Biochemist: Which surface of the target, dynein light chain Tctex-type 3 from Schistosomatidae, does this antibody Fv cover?

The target sequence is MSDLNNVTGSNILKFSQEEAENIIKKCIQNIIGTNSYTNESAKEWARTIVDNCRSDLVKLGKPFKYIVNCTITQKPGSGVYSASSCYWDTGKDGNCKVKWENNHVYCIVVAFAISL

The starting Fv is VH: QVQLQQSGSEMARPGASVKLPCKASGDDFDYDNMHWVKQRHGHGPEWIGNIIYKGGIANYAEKFKNKVTLTVDRSSRTVYMHLSRLTSEDSAVYYCTRNLLLQSLAYWGQGTSLTVSS VL: DILMTQTPLSLPVSLGDQASISCRSSQNPSDWEGFLFLEWYLQRPGQSPKLLIYKASSRASGVPDRFSGSGSGTDFTLKISRVEAEDLGIYYCFQSWHGPYTFGGGTKLEIK

The predicted pose of the binder on its target:
């Protein structure tokens, strides 16, 4: 809180889409890996992914509130489309979307970073 | 600071099972991703698998799926690697290691030397 | 499985020499735009491996700037601009892009 008040407009403290995507990809890879789909596993994966992604994004030490959403679908399937819209400060706030897959599932994670 | 404490040496007979501990110190343990690595004398390391502390979700390399089970004891902040049906090919040093964001294997334990002999 | 192939297997040097170690992956991670889960580790005799480089080119904390990583696609290189005695040991590349995660076979950096 007080320590972050001294850094205004710094590129180091701005949301980096690439940095967040890399963190999210690593989280998904470490949790799902090559495992096969079951409804029980997918439920546990989604919960674990959103918690771990949020935790890792917080570790970046940037002044954001985070919202993380995870959707997992089994292969083969009828398809999935995901969209979002935000009314916010486009100069300070950001988001990213990661599409990940293994032989058994698709996983979509969307993260939003809202400036404090 | 993150420190990973492993036992130094373990002896076992063929056909037995062993349970190798890795105790982590430090905060923020719930979301830790802990990896295990095998290294036989004179050989390169092999990734065995990983476990997420919260929920106990584990992934294994195929060659270790029927040999290794990873578990978490939340009360003692310890991850365990259980090795079953030991053979001499299981004689190796076993490392636990912990990620730091994009650094996959950032912190390493000192390793446990397992000797399997008659 | 992604196979990681290192060359050379042994690299004799004199202290102060420049050293270059190559790692090639069996799969091209180019679909990961600007995203590389390639790492380099040094294992000194009798010690645990130690992370040197992550994301192909980023130095871990405390790693001297004489170490540099580069590469893209399937071809990666670790360079040491001036070899010191503490740099001797076995170097491993490592990928965590696709499970199971895999190490290279190793390159031993040793005195001529």
């Amino acid at each position: 809180m007080s320590d972050l008040n001294n850094v205004t407009g710094s590129n180091i403290l701005k949301f980096s889409q690439e940095e967040a995507e890399n963190i999210i990809k690593k989280c998904i890879q470490n949790i799902i890996g090559t495992n096969s789909y079951t409804n029980e596993s997918a439920k546990e994966w989604a919960r674990t992914i959103v918690d771990n992604c949020r935790s890792d994004l917080v570790k970046l030490g940037k002044p954001f509130k985070y919202i993380v959403n995870c959707t997992i679908t089994q292969k083969p399937g009828s398809g999935v489309y995901s969209a979002s819209s935000c009314y916010w400060d486009t100069g300070k706030d950001g988001n990213c979307k990661v599409k990940w897959e293994n032989n058994h599932v698709y996983c979509i994670v969307v993260a939003f970073a809202i400036s404090l | 600071q993150v420190q990973l404490q492993q036992s130094g040496s373990e002896m076992a007979r063929p056909g037995a099972s062993v349970k190798l501990p890795c105790k982590a110190s430090g905060d923020d343990f719930d979301y830790d991703n802990m990896h295990w690595v095998k290294q036989r004398h004179g050989h390169g390391p092999e990734w065995i698998g990983n476990i997420i502390y919260k929920g106990g979700i584990a992934n294994y390399a195929e060659k270790f799926k029927n040999k290794v089970t990873l578990t978490v004891d939340r009360s003692s902040r310890t991850v365990y690697m259980h090795l079953s049906r030991l053979t001499s090919e299981d004689s190796a040093v076993y490392y636990c290691t912990r990620n730091l964001l994009l650094q996959s294997l950032a912190y390493w334990g000192q390793g446990t030397s397992l000797t399997v002999s008659s | 499985d992604i196979l990681m192939t290192q060359t050379p297997l042994s690299l004799p040097v004199s202290l102060g020499d420049q050293a270059s170690i190559s790692c090639r992956s069996s799969q091209n991670p180019s679909d990961w735009e600007g995203f590389l889960f390639l790492e380099w580790y040094l294992q000194r005799p009798g010690q645990s491996p130690k992370l040197l480089i992550y994301k192909a080119s980023s130095r871990a904390s405390g790693v001297p700037d004489r170490f540099s990583g580069s590469g893209s696609g399937t071809d990666f290189t670790l360079k040491i601009s001036r070899v010191e005695a503490e740099d001797l040991g076995i170097y491993y590349c490592f990928q965590s892009w696709h499970g199971p995660y895999t190490f290279g076979g190793g390159t031993k950096l040793e005195i001529k």

Structural biologist: A mostly helical face, with an adjoining loop and strand. Every structure and every gain, loss or tie here is computed rather than measured. Numbering is sequential along each chain; binder residues carry VH or VL, and the rest are the target's.

Biochemist: In the first round, would VH Ile52His, Asn59Val and Leu102Met be expected to raise or lower binding?

Structural biologist: Lower it sharply, by prediction. VH Asn59 hydrogen-bonds to Asn35 and the backbone of Asn30 and Ile31; valine cannot, and just rests against Gly33. VH His52 adds a bond to Asn52, but VH Met102 loses Ile23 and the Fv shifts. The lost bonds may matter, though no mutation is isolated.

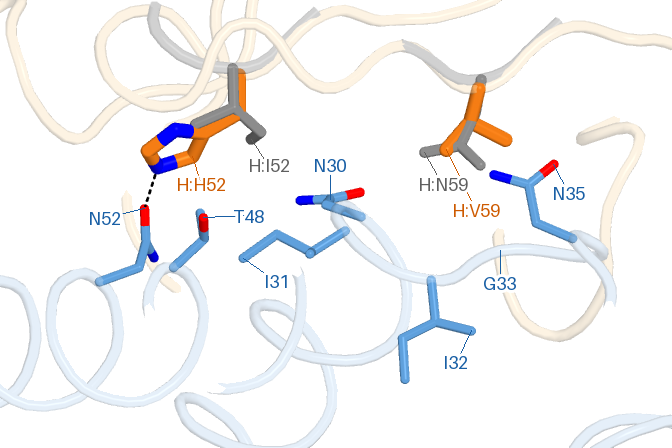
VH Asn59Val and Ile52His near target Asn30, Ile31, Asn35 and Asn52, with old side chains gray, new ones orange and target residues blue. Only one of the repeated predictions is pictured each time, with dashes for its possible hydrogen bonds; only those that persist from model to model count as bonds in the text.

Biochemist: How would you describe the predicted impact of VH Tyr31Leu and Leu101Glu with VL Phe35Leu and Lys55Thr?

Structural biologist: Strongly negative, most likely. In the parent sequence, VH Tyr31 lies against Asp51, Asn52 and Ser55 and bonds to Arg54, while VH Leu101 meets Asp56 and Lys59. Glutamate might be repelled by Asp56, but the variant has no reliable placement to inspect.

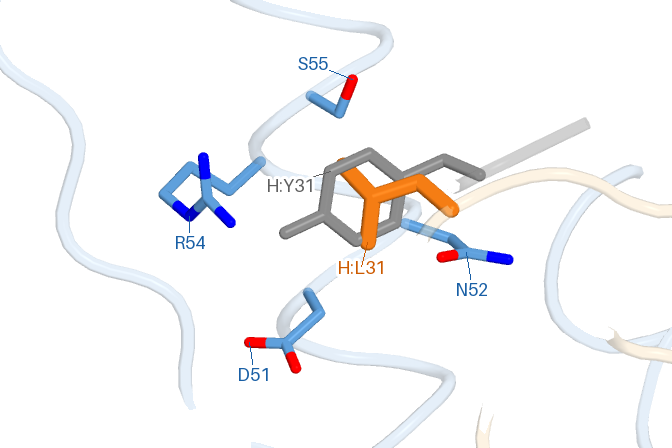
VH Tyr31Leu beside target Asp51, Asn52, Arg54 and Ser55.

Biochemist: Would VL Phe35Asp make a stronger or weaker candidate?

Structural biologist: Much weaker, by prediction. The ring rests on Asn22 and Lys25, whereas aspartate finds no lasting partner, and VH Tyr31 loses its bond to Arg54. The ring's packing probably helps seat this version of the Fv.

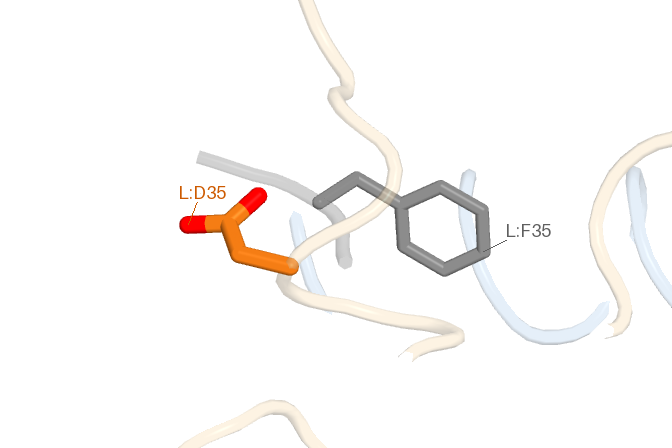
VL Phe35Asp, with the old binder laid onto the new pose and no target residue close enough to draw.

Biochemist: Would VH Asn33Asp and Asn50Ser with VL Phe37Trp be expected to raise or lower binding?

Structural biologist: Lower it greatly, as modelled. Both VH asparagines hydrogen-bond to Asn30, and VL Phe37 leans on Lys26. Disturbed bonds or a bulkier ring could be responsible, but no dependable complex emerges to separate them.

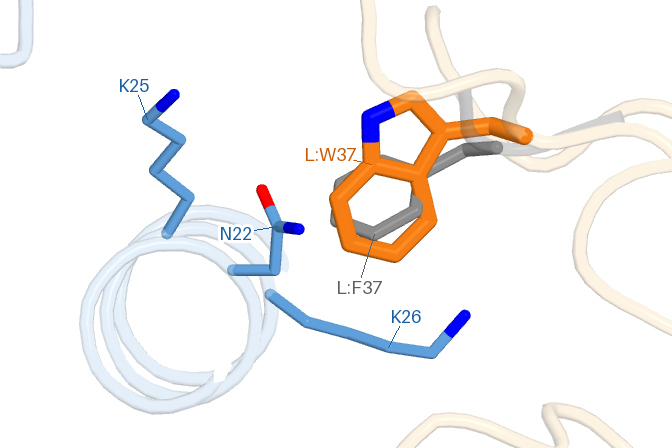
VL Phe37Trp beside target Asn22, Lys25 and Lys26.

Biochemist: What is the expected impact of VH Asn50Tyr alone?

Structural biologist: Very negative, most likely. The small amide bonds to the backbone of Asn30, and with tyrosine the Fv's position becomes uncertain. I infer that a large ring fits poorly there.

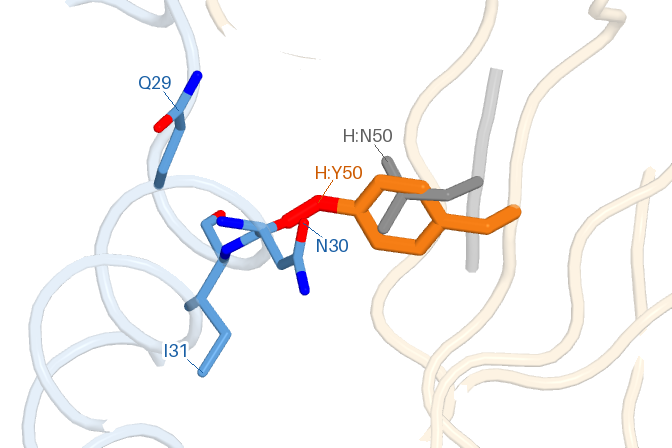
VH Asn50Tyr near target Gln29, Asn30 and Ile31.

Biochemist: Is a variant with VH Asp28Glu, Ala58Asp and Ser104Phe plus VL Phe35Tyr stronger or weaker?

Structural biologist: Far weaker, the prediction suggests. Phenylalanine cannot keep the hydrogen bond from VH Ser104 to Lys26 and may crowd it. With four mutations and no trustworthy arrangement, that remains a guess.

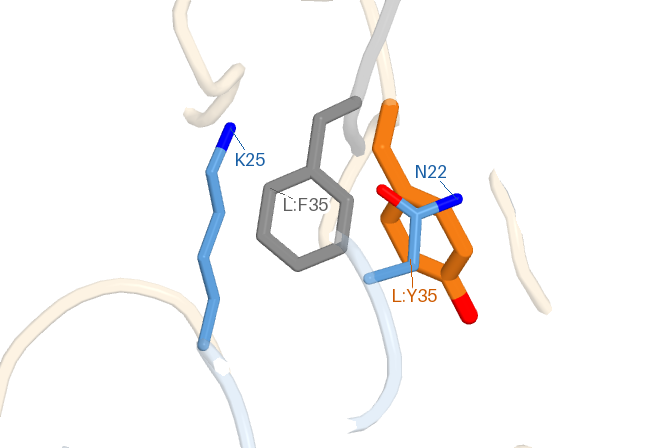
VL Phe35Tyr near target Asn22 and Lys25, with the variant laid onto the earlier design's pose.

Biochemist: Are VH Tyr31Met, Ile57Ser and Leu102Val predicted to raise or lower binding?

Structural biologist: Lower it substantially, most likely. VH Ile57 spans Ile31, Glu44, Trp45 and Thr48, and VH Leu102 covers Asn22 and Ile23. Smaller side chains presumably give up packing, although the variant cannot be placed with confidence.

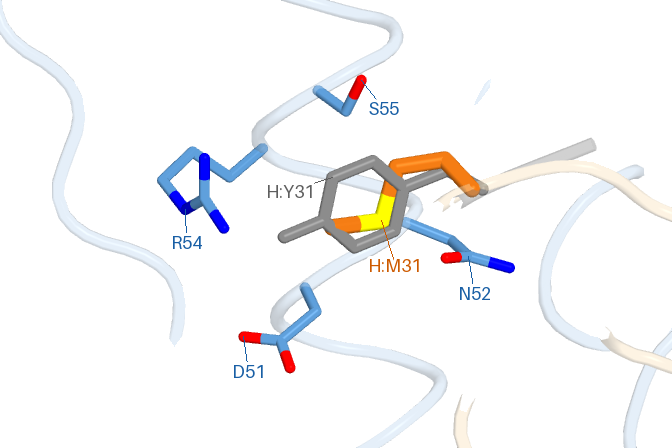
VH Tyr31Met beside target Asp51, Asn52, Arg54 and Ser55.

Biochemist: How would you describe the computed impact of VL Trp32Asp?

Structural biologist: Positive, most likely. Tryptophan lies against Lys25 and Trp100; aspartate trades that for a salt bridge with Lys25. Pairing the charge apparently suits this spot better than covering it. The mutation enters the parent sequence.

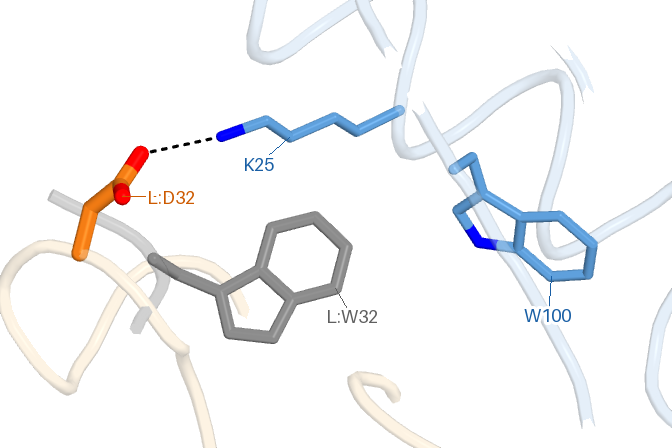
VL Trp32Asp beside target Lys25 and Trp100.

Biochemist: Would adding VH Asp32Glu with VL Leu36Phe and Phe37Tyr give a stronger or weaker candidate?

Structural biologist: Weaker, as modelled. VL Phe37 now touches Lys25 and Lys26, but tyrosine keeps only Lys26. The other two new side chains make no persistent contact, so their share is unclear.

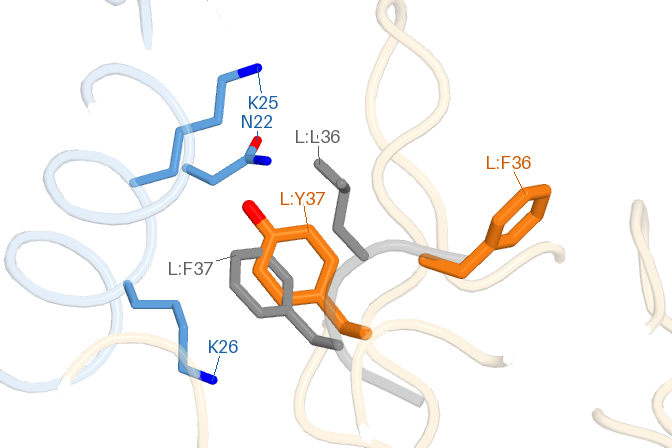
VL Phe37Tyr and Leu36Phe with target Asn22, Lys25 and Lys26.

Biochemist: Would VL Phe35Ser be expected to raise or lower binding?

Structural biologist: Neither; it is predicted to leave binding about unchanged, and is not kept. In the parent sequence with VL Asp32, the ring no longer holds onto the target, and serine doesn't either. A position's importance seems to depend on its neighbours.

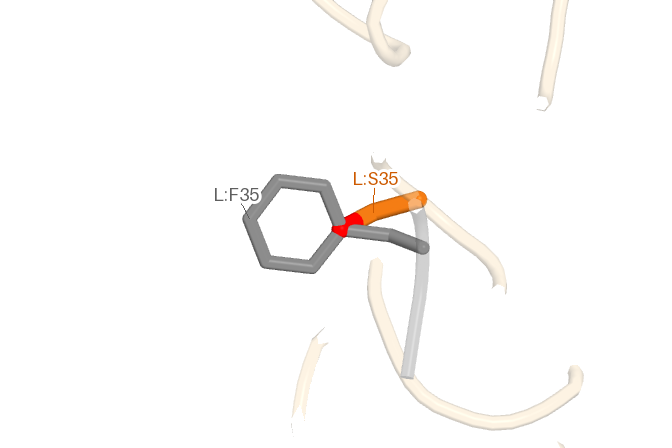
VL Phe35Ser, with no target residue close enough to draw.

Biochemist: What is the predicted impact of VH Ile52Lys with VL Phe37Leu and Gly99Asn?

Structural biologist: Strongly negative, most likely. VH Lys52 keeps Ile31 and reaches Asn52, while VL Leu37 loses Lys25. The Fv moves, gaining other contacts at Lys25 and Lys26 but pulling VH Asn33 and Asn50 off Asn30, and VH Ile57 off Glu44. Those losses plausibly outweigh the gains.

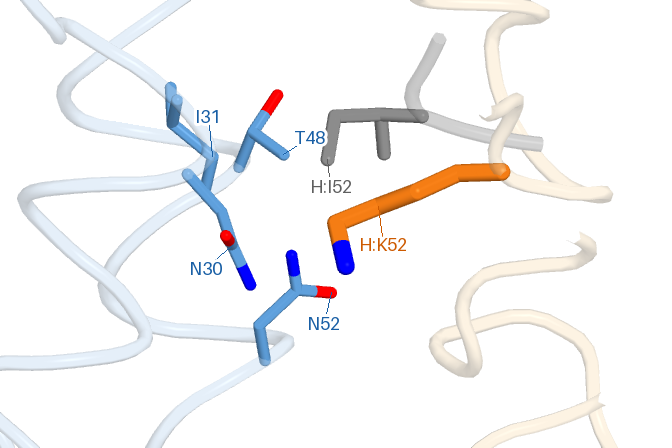
VH Ile52Lys near target Asn30, Ile31, Thr48 and Asn52.

Biochemist: Is the VH Tyr31His variant stronger or weaker?

Structural biologist: Neither; it is predicted to be about equivalent. Histidine preserves the packing against Asp51, Asn52 and Ser55, so a smaller ring seems sufficient. A new backbone hydrogen bond to Asn52 and a salt bridge from VH Lys54 to Asp51 bring no clear benefit. The parent sequence stays.

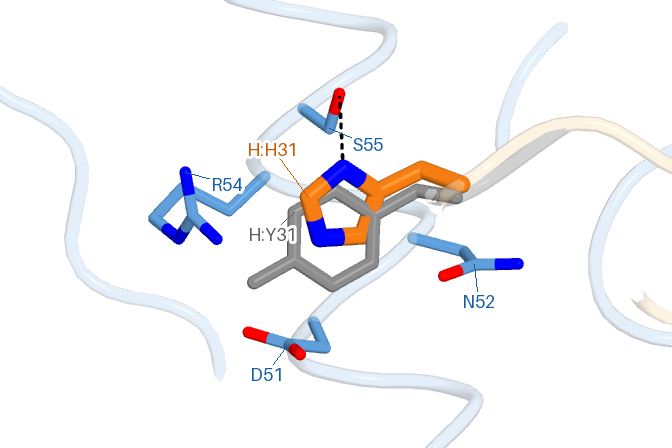
VH Tyr31His beside target Asp51, Asn52, Arg54 and Ser55.

Biochemist: Would VH Tyr31His together with VL Asp31Glu and Glu33Asn be expected to raise or lower binding?

Structural biologist: Raise it, most likely. VL Glu33 has no stable partner, whereas asparagine nestles against Trp100 and bonds to the backbone of Glu101. VH His31 bonds to Ser55, VH Asp28 pairs with Lys59, and VL Glu31 stays unengaged. Since histidine alone is neutral, I suspect the asparagine, though it isn't isolated. All three carry forward.

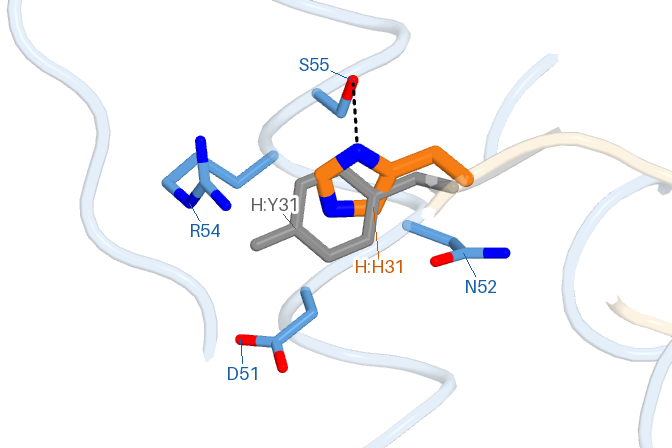
VH Tyr31His in this combination, with target Asp51, Asn52, Arg54 and Ser55.

Biochemist: And the expected impact of VH Asn33Val with VL Phe35Ser, Trp97Ala and His98Lys?

Structural biologist: Positive, most likely. VH Val33 retains the packing against Asn30, and VH Asn99 gains a hydrogen bond to it. Yet VL Ser35 gives up the ring's current packing on Lys25 and Trp100, VH Ile57 loses Ile31, and VL positions 97 and 98 still only graze Gln29. The contacts explain this round only partly. All four are kept.

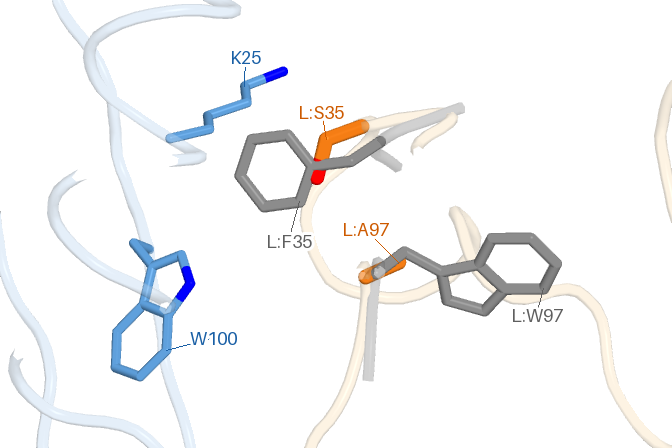
VL Phe35Ser and Trp97Ala with target Lys25 and Trp100.

Biochemist: Which design comes out best overall?

Structural biologist: That one, predicted to be far better than the start, with a confidently modelled interface. It carries VH Tyr31His and Asn33Val, and VL Asp31Glu, Trp32Asp, Glu33Asn, Phe35Ser, Trp97Ala and His98Lys.

Its sequence is VH: QVQLQQSGSEMARPGASVKLPCKASGDDFDHDVMHWVKQRHGHGPEWIGNIIYKGGIANYAEKFKNKVTLTVDRSSRTVYMHLSRLTSEDSAVYYCTRNLLLQSLAYWGQGTSLTVSS VL: DILMTQTPLSLPVSLGDQASISCRSSQNPSEDNGSLFLEWYLQRPGQSPKLLIYKASSRASGVPDRFSGSGSGTDFTLKISRVEAEDLGIYYCFQSAKGPYTFGGGTKLEIK

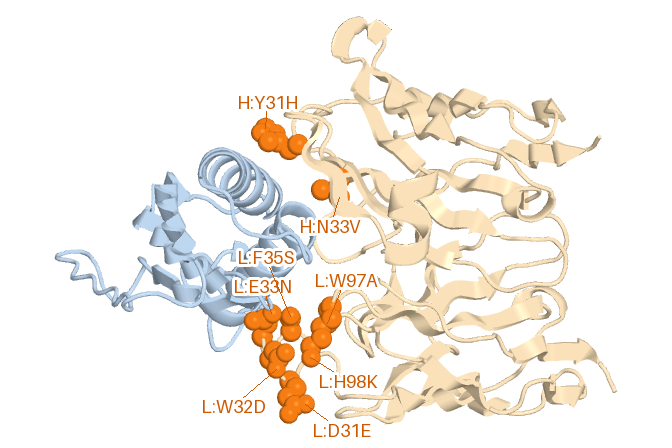
The final complex, with the target pale blue, the binder pale orange and side chains that differ from the start as orange spheres.

Biochemist: So what does this target want from a binder?

Structural biologist: The predictions favor hydrogen bonds around Asn30, from asparagines at VH 50, 59 and 99 and from VL Tyr101. They favor aliphatic packing at VH 52, 57, 101 and 102, a polar ring at VH 31, and VL Phe37 with small serines at VH 104 and VL 96 around Lys26. Near Lys25 and Trp100, they prefer compact polar residues, VL Asp32 and Asn33, although the aspartate's salt bridge does not persist in the final model.

They argue against bulk at VH 50 and against replacing an engaged ring at VL 35 with aspartate. Shrinking the aliphatic contacts or altering VL Phe37 also looks unfavorable, though that evidence comes only from combined mutations.